Nanobody Candidates Against a Phage gp6-like Head-Tail Connector Protein

Target, a phage gp6-like head-tail connector protein (possibly one domain of it): MPMPTLADLKTHLRIRHGHEDADLQMKLDAAIDNASQFINRPIPWTDEAGDPVDVPNSVRLGILIIAAELYSNREQSVVGTIYTSIPKAENMLHFYRVGLGI
Starting binder, a 119-residue nanobody: QVQLVESGGGLVQAGGSLRLSCAASGSIDYIVTMGWYRQAPGKQRELVATIESFGGTNYADSVKGRFTISRDNAKNTVYLQMNSLKPEDTAVYYCRHLIRNGTPYGSYWGQGTQVTVSS

Here is the predicted structure of the unmutated complex.
Amino acid sequence: MPMPTLADLKTHLRIRHGHEDADLQMKLDAAIDNASQFINRPIPWTDEAGDPVDVPNSVRLGILIIAAELYSNREQSVVGTIYTSIPKAENMLHFYRVGLGI
Amino acid sequence: QVQLVESGGGLVQAGGSLRLSCAASGSIDYIVTMGWYRQAPGKQRELVATIESFGGTNYADSVKGRFTISRDNAKNTVYLQMNSLKPEDTAVYYCRHLIRNGTPYGSYWGQGTQVTVSS
């Protein structure tokens, strides 16, 4: 699957206007970084030939869940949002984590 | 636009060493993977070495133990230290980066640098 787009995030959140596009893009970018740190690998990652691996559907959904959480808490302090684990996102990402037991 | 510039190629005797550099410039948000590929006359281009943004490396079997990939993230530059060079290492060496700008991603290639190993 391709990387999630701003359009995908807006569909996920049922947003049909463009007034928040810059903010939503920032949150999507942060969600990708957050997911990447959780699984301890770049997104996309690469195969042995150095070619990008298609982003798994669960990783794609995990990114969208994180971005949606950031959107839901946009009027709260960043501290509250960052400190809260997102179990639904973690469940989507868990099987793609690397570096455990190495 | 993204530009990759290789340097450090040349003529060297078997057993010798060379260090290739590849500097990336332009509109670069996030470099996912940096890498080196090579193509000898009459052969298909092959992977030599890669290094991912999180530090993972991969090497072709033919170069393991002789070549070392490294990077300088502050300069967006990747290096290939080539030791114990053999005539069969003669090829044009290309750097290639997988770059993500926002969410779309793609590969960017340098023009190549010639490495010639004489016996």

All structures and all effects on binding reported here are outputs of a prediction model; none has been tested in a laboratory. Residues are numbered sequentially along each chain, not by an antibody scheme.

The modelled site on the target combines a helical face (Q25, L28, D29, I32, D33, S36, Q37) with loops running through M3, P4 and N40 to P52. It mixes nonpolar patches, notably P42, P44 and P52, with the acidic residues D33 and D51. In the starting binder, CDR1 places V32 against P42 and P44. In CDR2, F54 lies across S36, Q37, N40, R41 and P42, E52 touches P42 and hydrogen-bonds to T46 through both its side chain and its backbone, and N58 bonds to the backbone of E48. In CDR3, R96 pairs with D51, R100 pairs with D33, L98 contacts P52, T103 contacts L28, and Y105 covers M3, P44 and P52. Framework residue L47 rests on A49. Each candidate below modifies the incumbent, the best design so far, which at first is the starting binder.

Candidate 1 changes E to D at position 52 in CDR2, and T to K at 103 and Y to P at 105 in CDR3. Think of this trio as a downgrade to predicted binding; the incumbent stays. D52 still touches P42 but loses both hydrogen bonds to T46. K103 no longer holds L28, P105 leaves M3, P44 and P52, and F54 lets go of S36. A likely factor is the charged lysine, a poor match for nonpolar L28, but the three changes are not separated.

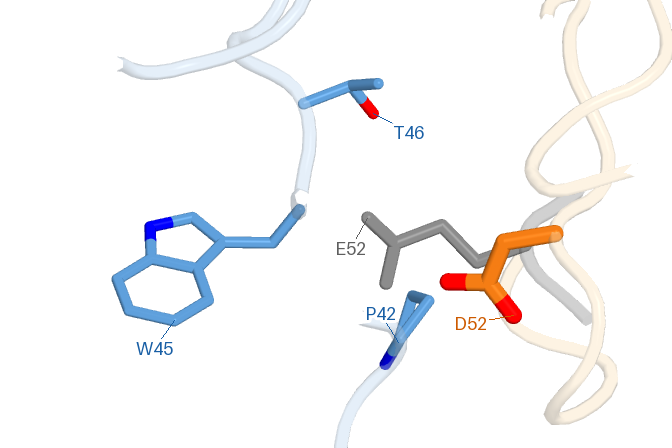
Close-up of E to D at position 52, with the old side chain in gray, the new one in orange and target residues P42, W45 and T46 in blue. Dashes in these pictures mark polar contacts in a single prediction; the discussion ignores those that don't recur across predictions.

Candidate 2 changes S to D at position 53 in CDR2 and R to H at 100 in CDR3. The predicted affinity flag for the pair is down, and by a large margin, so the incumbent stays. S53 only grazes P42, whereas R100 forms a salt bridge with D33 and bonds to the backbone of I43. The model settles on no reliable arrangement for the new pair. Histidine is smaller and usually less fully charged than arginine, which may weaken the hold on D33.

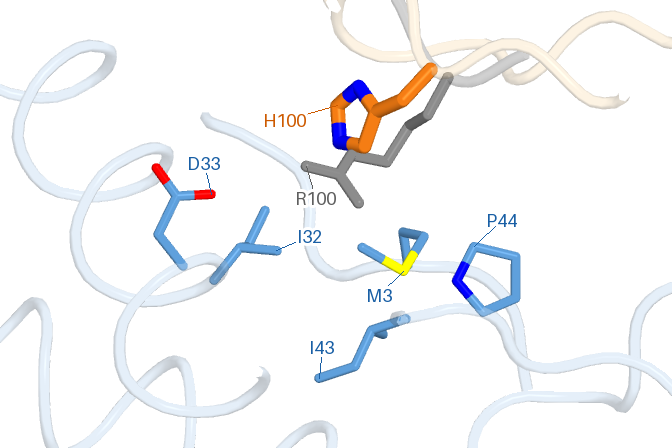
Close-up of R to H at position 100, laid onto the earlier design's pose, with target residues M3, I32, D33, I43 and P44.

Candidate 3 makes three CDR3 changes: L to I at position 98, G to S at 102 and P to R at 104. According to the prediction, they make the binder better at holding the target, and this design becomes the new incumbent. I98 keeps the contact with P52. S102 gains hydrogen bonds to Q25 and D29, probably because serine brings a polar side chain that glycine lacks. R104 finds no lasting contact, while the unchanged T33 in CDR1 now bonds to and touches T46. Credit belongs to the set, not to any one member.

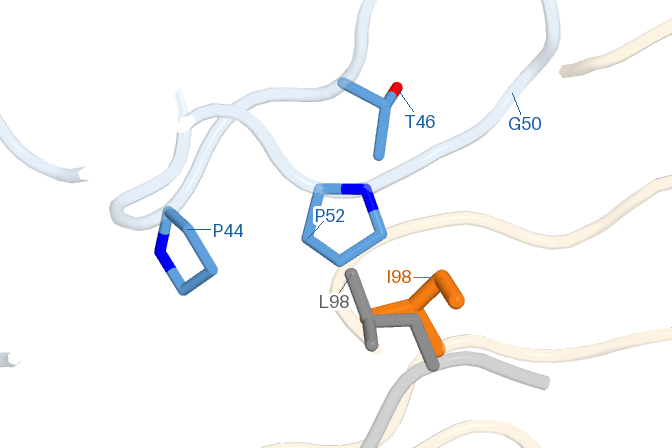
Close-up of L to I at position 98, with target residues P44, T46, G50 and P52.

Candidate 4 changes F to Q at position 54 in CDR2, and T to M at 103 and Y to R at 105 in CDR3. Model output for the trio: severely impaired binding to the target. The incumbent stays. F54 and Y105 supply broad contacts, the first over S36 to P42 and the second over M3, P44 and P52, while T103 touches L28. No trustworthy interface replaces them. Polar glutamine and charged arginine probably suit the nonpolar parts of these surfaces less well than aromatic rings do.

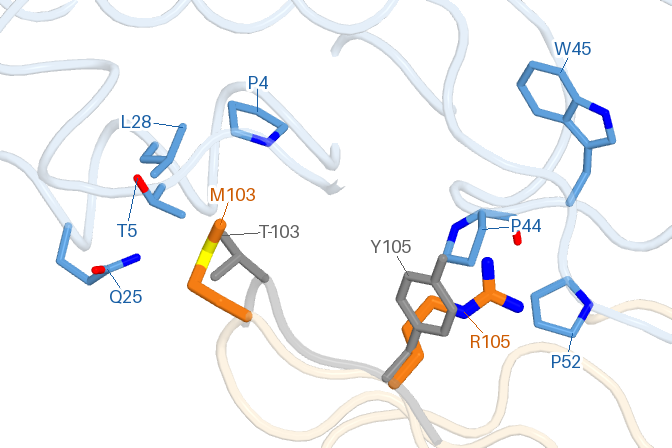
Close-up of Y to R at position 105 and T to M at 103, laid onto the earlier design's pose, with target residues P4, T5, Q25, L28, P44, W45 and P52.

Candidate 5 changes R to S at position 100 and S to N at 102, both in CDR3. Think of the pair as a steep downgrade to predicted binding; the incumbent stays. Before the change, R100 pairs with D33 and bonds to the backbone of I43, and S102 bonds to Q25 and D29. Afterward the model cannot place the binder with confidence. Uncharged serine cannot form a salt bridge with D33, which is a plausible cause, though the effect of N102 is not isolated.

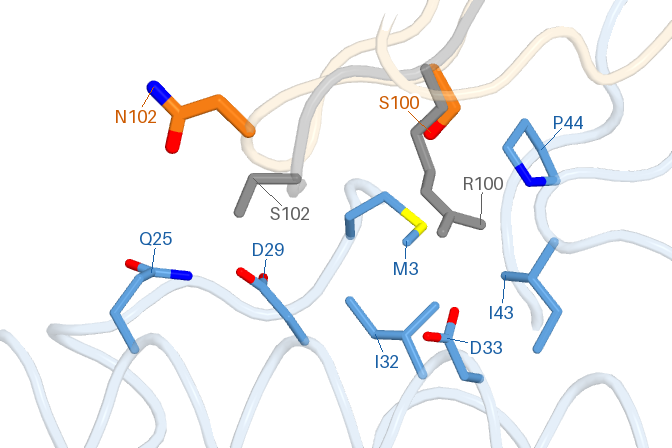
Close-up of R to S at position 100 and S to N at 102, laid onto the earlier design's pose, with target residues M3, Q25, D29, I32, D33, I43 and P44.

Candidate 6 changes I to L at position 98 and S to G at 102, restoring the starting residues there while keeping R104. The predicted affinity flag points sharply down, and the incumbent stays. L98 still contacts P52, but G102 loses its bonds to Q25 and D29 and only brushes D29. T33 also stops touching T46. Glycine has no side chain with which to bond, yet these modest losses do not fully explain so large a drop.

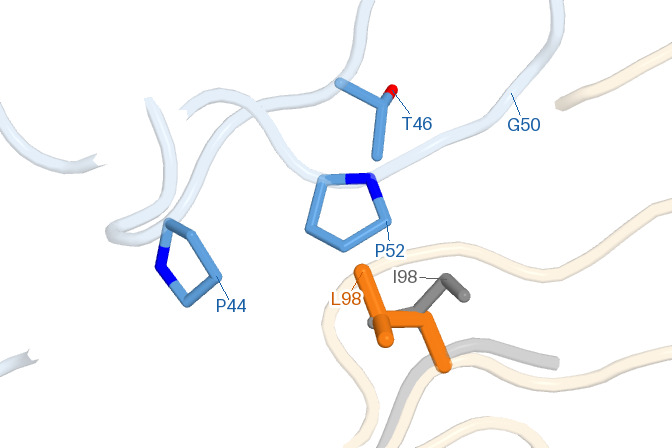
Close-up of I to L at position 98, with target residues P44, T46, G50 and P52.

Candidate 7 changes T to A at position 103 and Y to A at 105, both in CDR3. According to the prediction, the pair makes the binder no better or worse at holding the target, so the incumbent stays. A103 keeps L28 and adds a hydrogen bond from its backbone to D29. A105 retains only P44 of the three residues Y105 touched. S102 loses its bonds to Q25 and D29, while R100 gains contact with I32. The gains and losses may roughly offset one another.

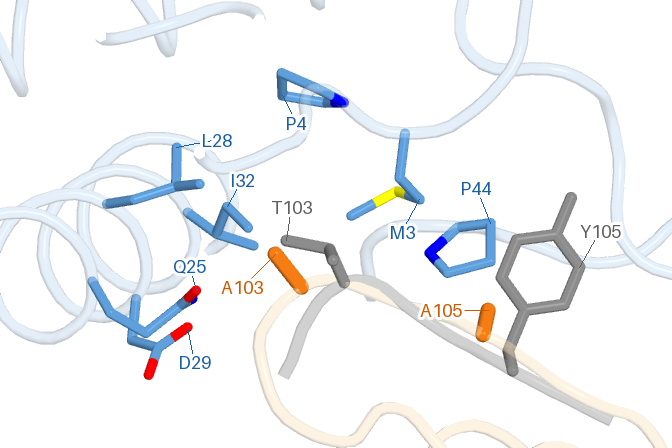
Close-up of T to A at position 103 and Y to A at 105, with target residues M3, P4, Q25, L28, D29, I32 and P44.

Candidate 8 changes G to S at position 56 in CDR2 and Y to V at 105 in CDR3. Model output for the pair: improved binding to the target. This design becomes the new incumbent. S56, like G56, makes no lasting contact. V105 gives up M3 but keeps P44 and P52, so a compact nonpolar side chain appears sufficient there. The contacts alone do not show why the pair should be better, and neither change is tested by itself.

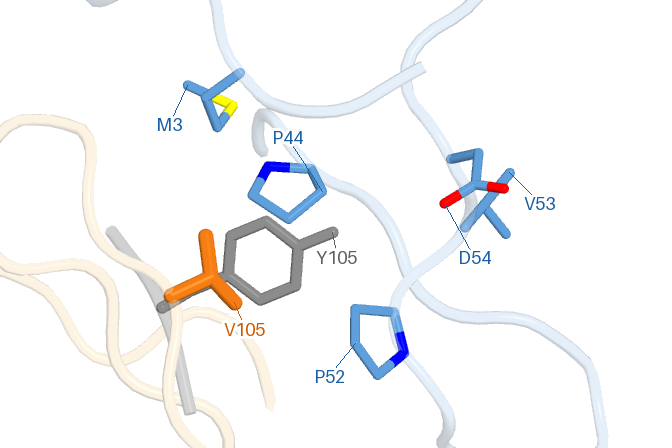
Close-up of Y to V at position 105, with target residues M3, P44, P52, V53 and D54.

Candidate 9 makes three CDR3 changes: I to P at position 98, S to T at 102 and T to M at 103. Think of them together as a major downgrade to predicted binding; the incumbent stays. The residues replaced had touched P52, bonded to Q25 and D29, and touched L28, respectively. The model offers no dependable pose for their successors. Methionine is bulkier than threonine and may fit poorly beside L28, but the trio leaves the cause open.

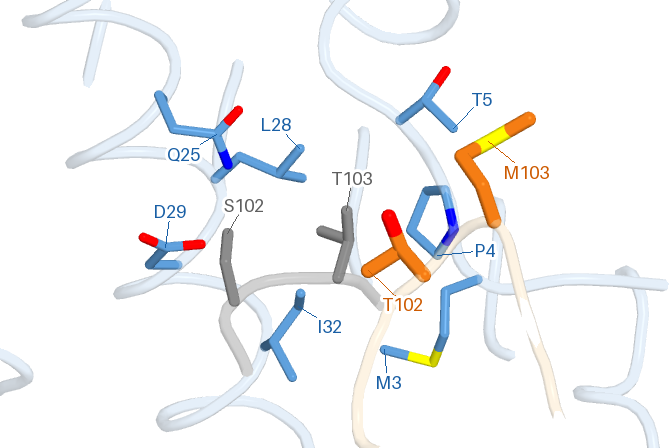
Close-up of T to M at position 103 and S to T at 102, laid onto the earlier design's pose, with target residues M3, P4, T5, Q25, L28, D29 and I32.

Candidate 10 changes E to N at position 52 in CDR2 and G to S at 106 in CDR3. The predicted affinity flag is down, again by a large margin, and the incumbent stays. N52 still touches P42 but loses both hydrogen bonds to T46. The whole binder shifts in the model, Y30 leaves P42, and T33 loses its bond to T46. Position 106 has no lasting contact before or after. Asparagine lacks glutamate's negative charge, which may contribute.

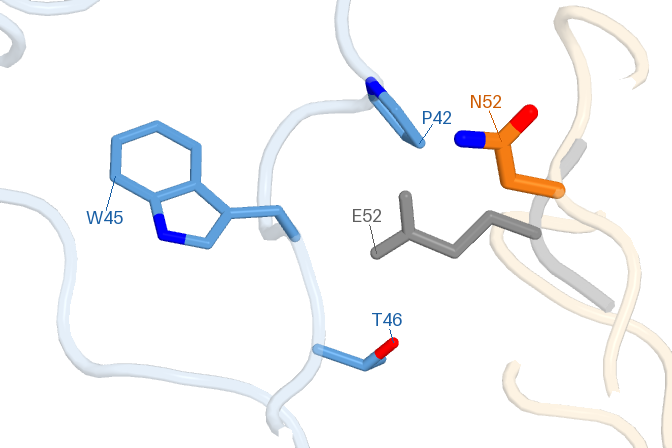
Close-up of E to N at position 52, with target residues P42, W45 and T46.

Candidate 11 changes E to N at position 52 and N to Y at 58, both in CDR2. According to the prediction, the pair makes the binder much worse at holding the target, and the incumbent stays. E52 had served P42 and T46, and N58 had bonded to the backbone of E48. No interface emerges that the model trusts. The loss of charge at 52 may again matter, but this pair cannot divide the blame.

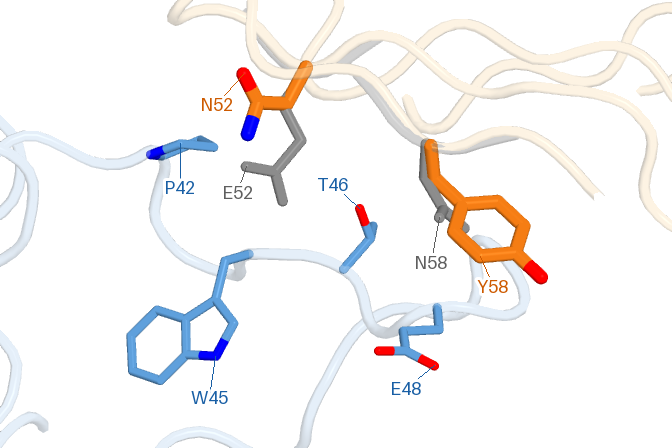
Close-up of E to N at position 52 and N to Y at 58, laid onto the earlier design's pose, with target residues P42, W45, T46 and E48.

Candidate 12 changes E to T at position 52 and S to L at 53, both in CDR2. Model output for the pair: heavily impaired binding to the target. The incumbent stays. E52 had anchored to P42 and T46, while S53 made only slight contact with P42. The replacement contacts cannot be read reliably. Threonine is smaller than glutamate and uncharged, a possible reason, though L53 could also be responsible.

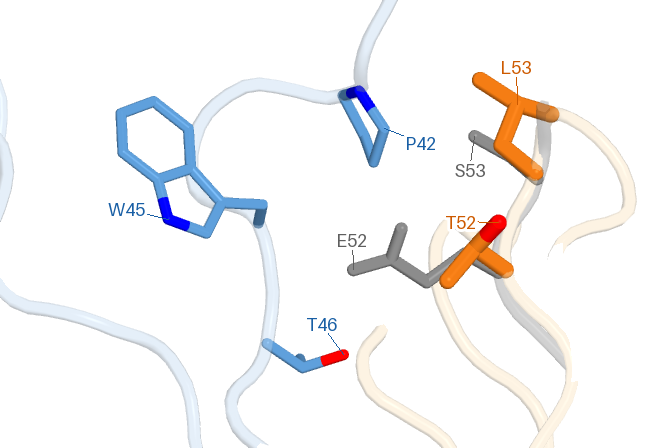
Close-up of E to T at position 52 and S to L at 53, laid onto the earlier design's pose, with target residues P42, W45 and T46.

Candidate 13 changes E to D at position 52 and N to Y at 58 in CDR2, and S to G at 102 in CDR3. Think of the trio as a neutral edit for predicted binding; the incumbent stays. D52 keeps P42 but not T46, Y58 merely grazes E48, G102 loses Q25 and D29, and T33 loses its bond to T46. So many missing hydrogen bonds would suggest a decline, and the contacts do not explain its absence. Aspartate does preserve the negative charge at 52, which may help.

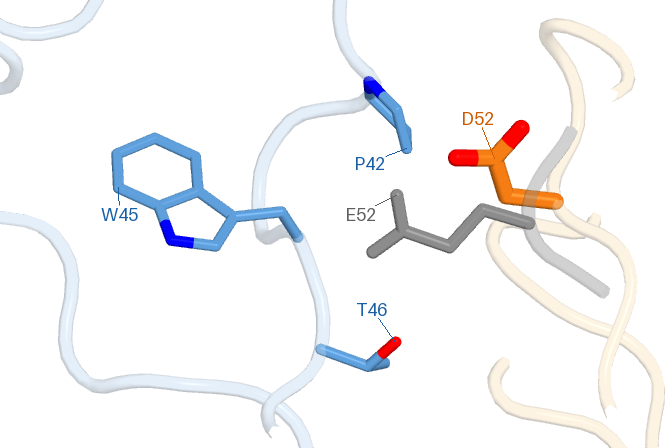
Close-up of E to D at position 52, with target residues P42, W45 and T46.

Candidate 14 changes V to A at position 32 in CDR1, F to M at 54 in CDR2 and V to D at 105 in CDR3. The predicted affinity flag is far down, and the incumbent stays. V32 had touched P42 and P44, F54 had spanned S36 to P42, and V105 had met P44 and P52. The model finds no convincing replacement for this arrangement. A charged aspartate is a doubtful partner for two prolines, but all three positions lose their original side chains at once.

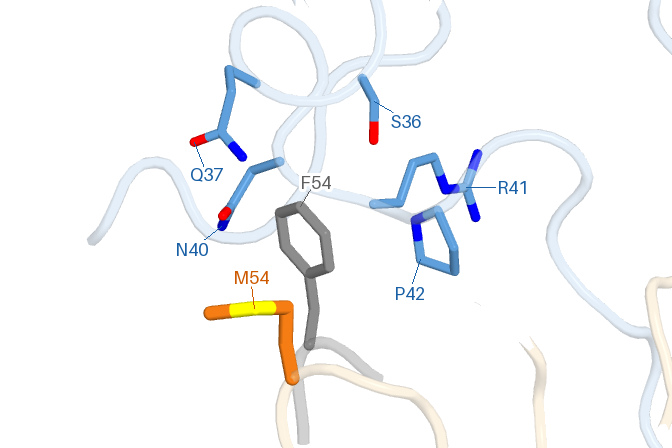
Close-up of F to M at position 54, laid onto the earlier design's pose, with target residues S36, Q37, N40, R41 and P42.

Candidate 15 changes V to L at position 32 in CDR1 and S to D at 53 in CDR2. According to the prediction, the pair makes the binder worse at holding the target, and the incumbent stays. L32 keeps P42 and P44, and D53 touches P42 as lightly as S53 did. The differences lie nearby: Y30 trades P42 for a hydrogen bond to D33, T33 loses its bond to T46, and V105 leaves P52. Leucine's extra size may disturb the neighbors, but D53 could do so too.

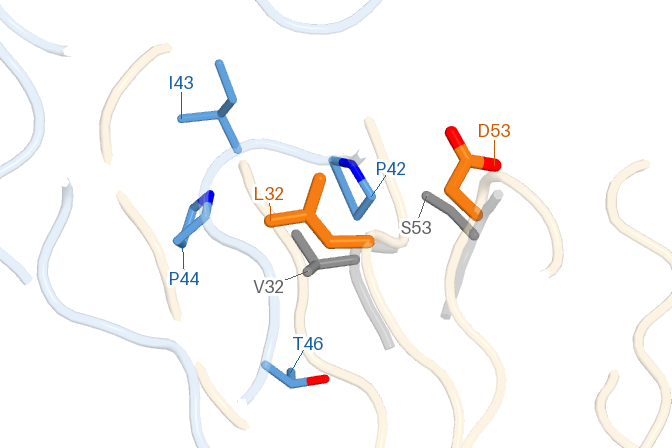
Close-up of V to L at position 32 and S to D at 53, with target residues P42, I43, P44 and T46.

Candidate 16 changes R to K at position 96 and V to W at 105, both in CDR3. Model output for the pair: strongly impaired binding to the target. The incumbent stays. R96 had paired with D51 and bonded to the backbone of G50, while V105 had touched P44 and P52. The new arrangement is too uncertain to interpret. Tryptophan is far larger than valine and may not fit, though the lysine change is an equally open suspect.

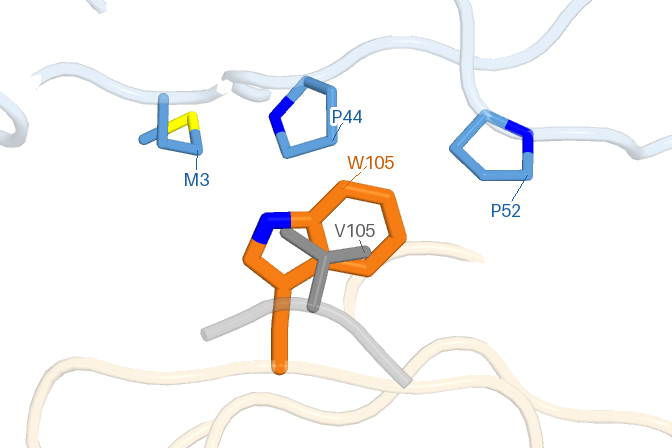
Close-up of V to W at position 105, laid onto the earlier design's pose, with target residues M3, P44 and P52.

Candidate 17 changes Y to T at position 30 in CDR1, and R to F at 96 and T to S at 103 in CDR3. Think of the trio as a severe downgrade to predicted binding; the incumbent stays. Y30 had touched P42, R96 had held D51 and G50, and T103 had touched L28. The model no longer commits to a binding pose. Uncharged phenylalanine cannot form the salt bridge with D51, a likely contributor among three untested parts.

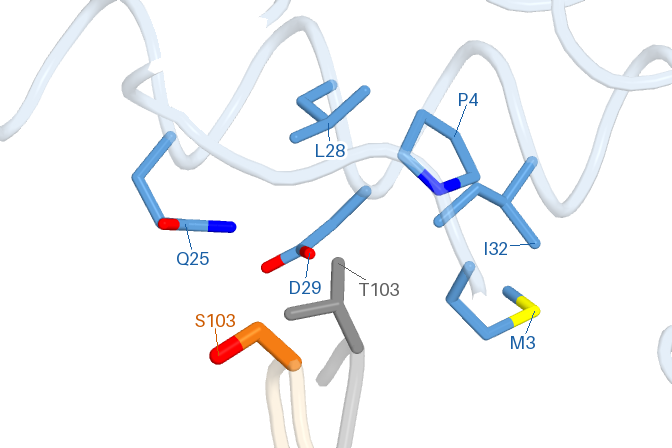
Close-up of T to S at position 103, laid onto the earlier design's pose, with target residues M3, P4, Q25, L28, D29 and I32.

Candidate 18 changes S to F at position 53 and F to M at 54 in CDR2, and R to K at 96 in CDR3. The predicted affinity flag is down by a wide margin, and the incumbent stays. F53 adds only a light touch on P42. M54 keeps R41 but loses S36, Q37, N40 and P42. K96 holds D51 without the bond to G50, and I98 gains T46. Losing the broad aromatic ring at 54 probably hurts, although the other changes may share in the decline.

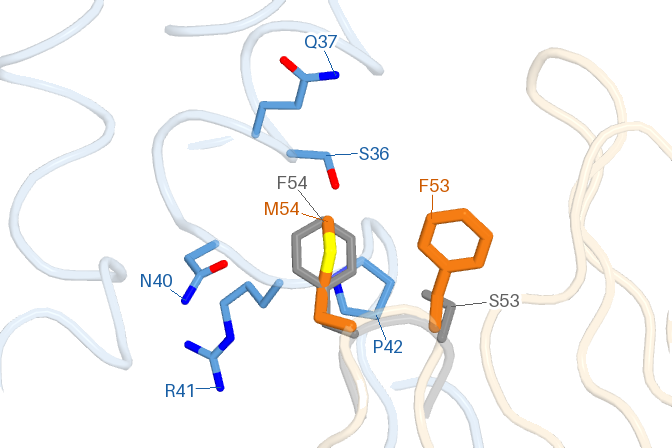
Close-up of F to M at position 54 and S to F at 53, with target residues S36, Q37, N40, R41 and P42.

The best design overall is candidate 8, which carries five changes from the start: G to S at 56, L to I at 98, G to S at 102, P to R at 104 and Y to V at 105. It is predicted to bind better than the starting binder, with moderate confidence in the modelled interface.

Final binder: QVQLVESGGGLVQAGGSLRLSCAASGSIDYIVTMGWYRQAPGKQRELVATIESFGSTNYADSVKGRFTISRDNAKNTVYLQMNSLKPEDTAVYYCRHIIRNSTRVGSYWGQGTQVTVSS

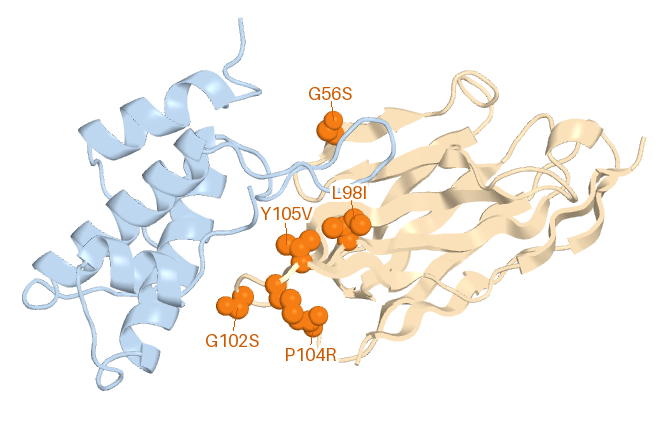
The whole final complex, with the target in pale blue, the binder in pale orange and the side chains that differ from the start as orange spheres.

What this target wants from a binder, as far as the predictions show, is a few nonpolar contacts framed by well-placed charges. They favor phenylalanine at 54, spread over S36 to P42; glutamine and methionine there appear only in candidates that fare far worse. They favor arginine at 100 facing D33 and at 96 facing D51. Every replacement at either position comes with a large predicted loss, even lysine at 96, which can keep the salt bridge. Each of these replacements has company, so none is proven harmful alone.

At 52 the predictions favor an acidic side chain. Glutamate is the safest choice, aspartate is tolerated in one combination but not in another, and asparagine and threonine appear only in large declines. At 105 they favor a modest nonpolar side chain against P44 and P52: valine belongs to the best design and alanine to a neutral one, while proline, arginine, aspartate and tryptophan all accompany losses. At 103, threonine or alanine suits L28; lysine, methionine and serine appear only in weaker candidates.

Valine at 32 and isoleucine at 98 are worth keeping, with their alternatives tested only in combination. Serine at 102 arrives with an improvement, but its hydrogen bonds seem dispensable, since two neutral candidates lack them. Position 58 also tolerates tyrosine in one neutral combination. Position 53 offers little to gain: aspartate, leucine and phenylalanine there all accompany declines. Overall, the predictions favor preserving the 54, 96 and 100 anchors and avoiding charge or excess bulk against the prolines. Testing changes singly would settle what these combinations leave open.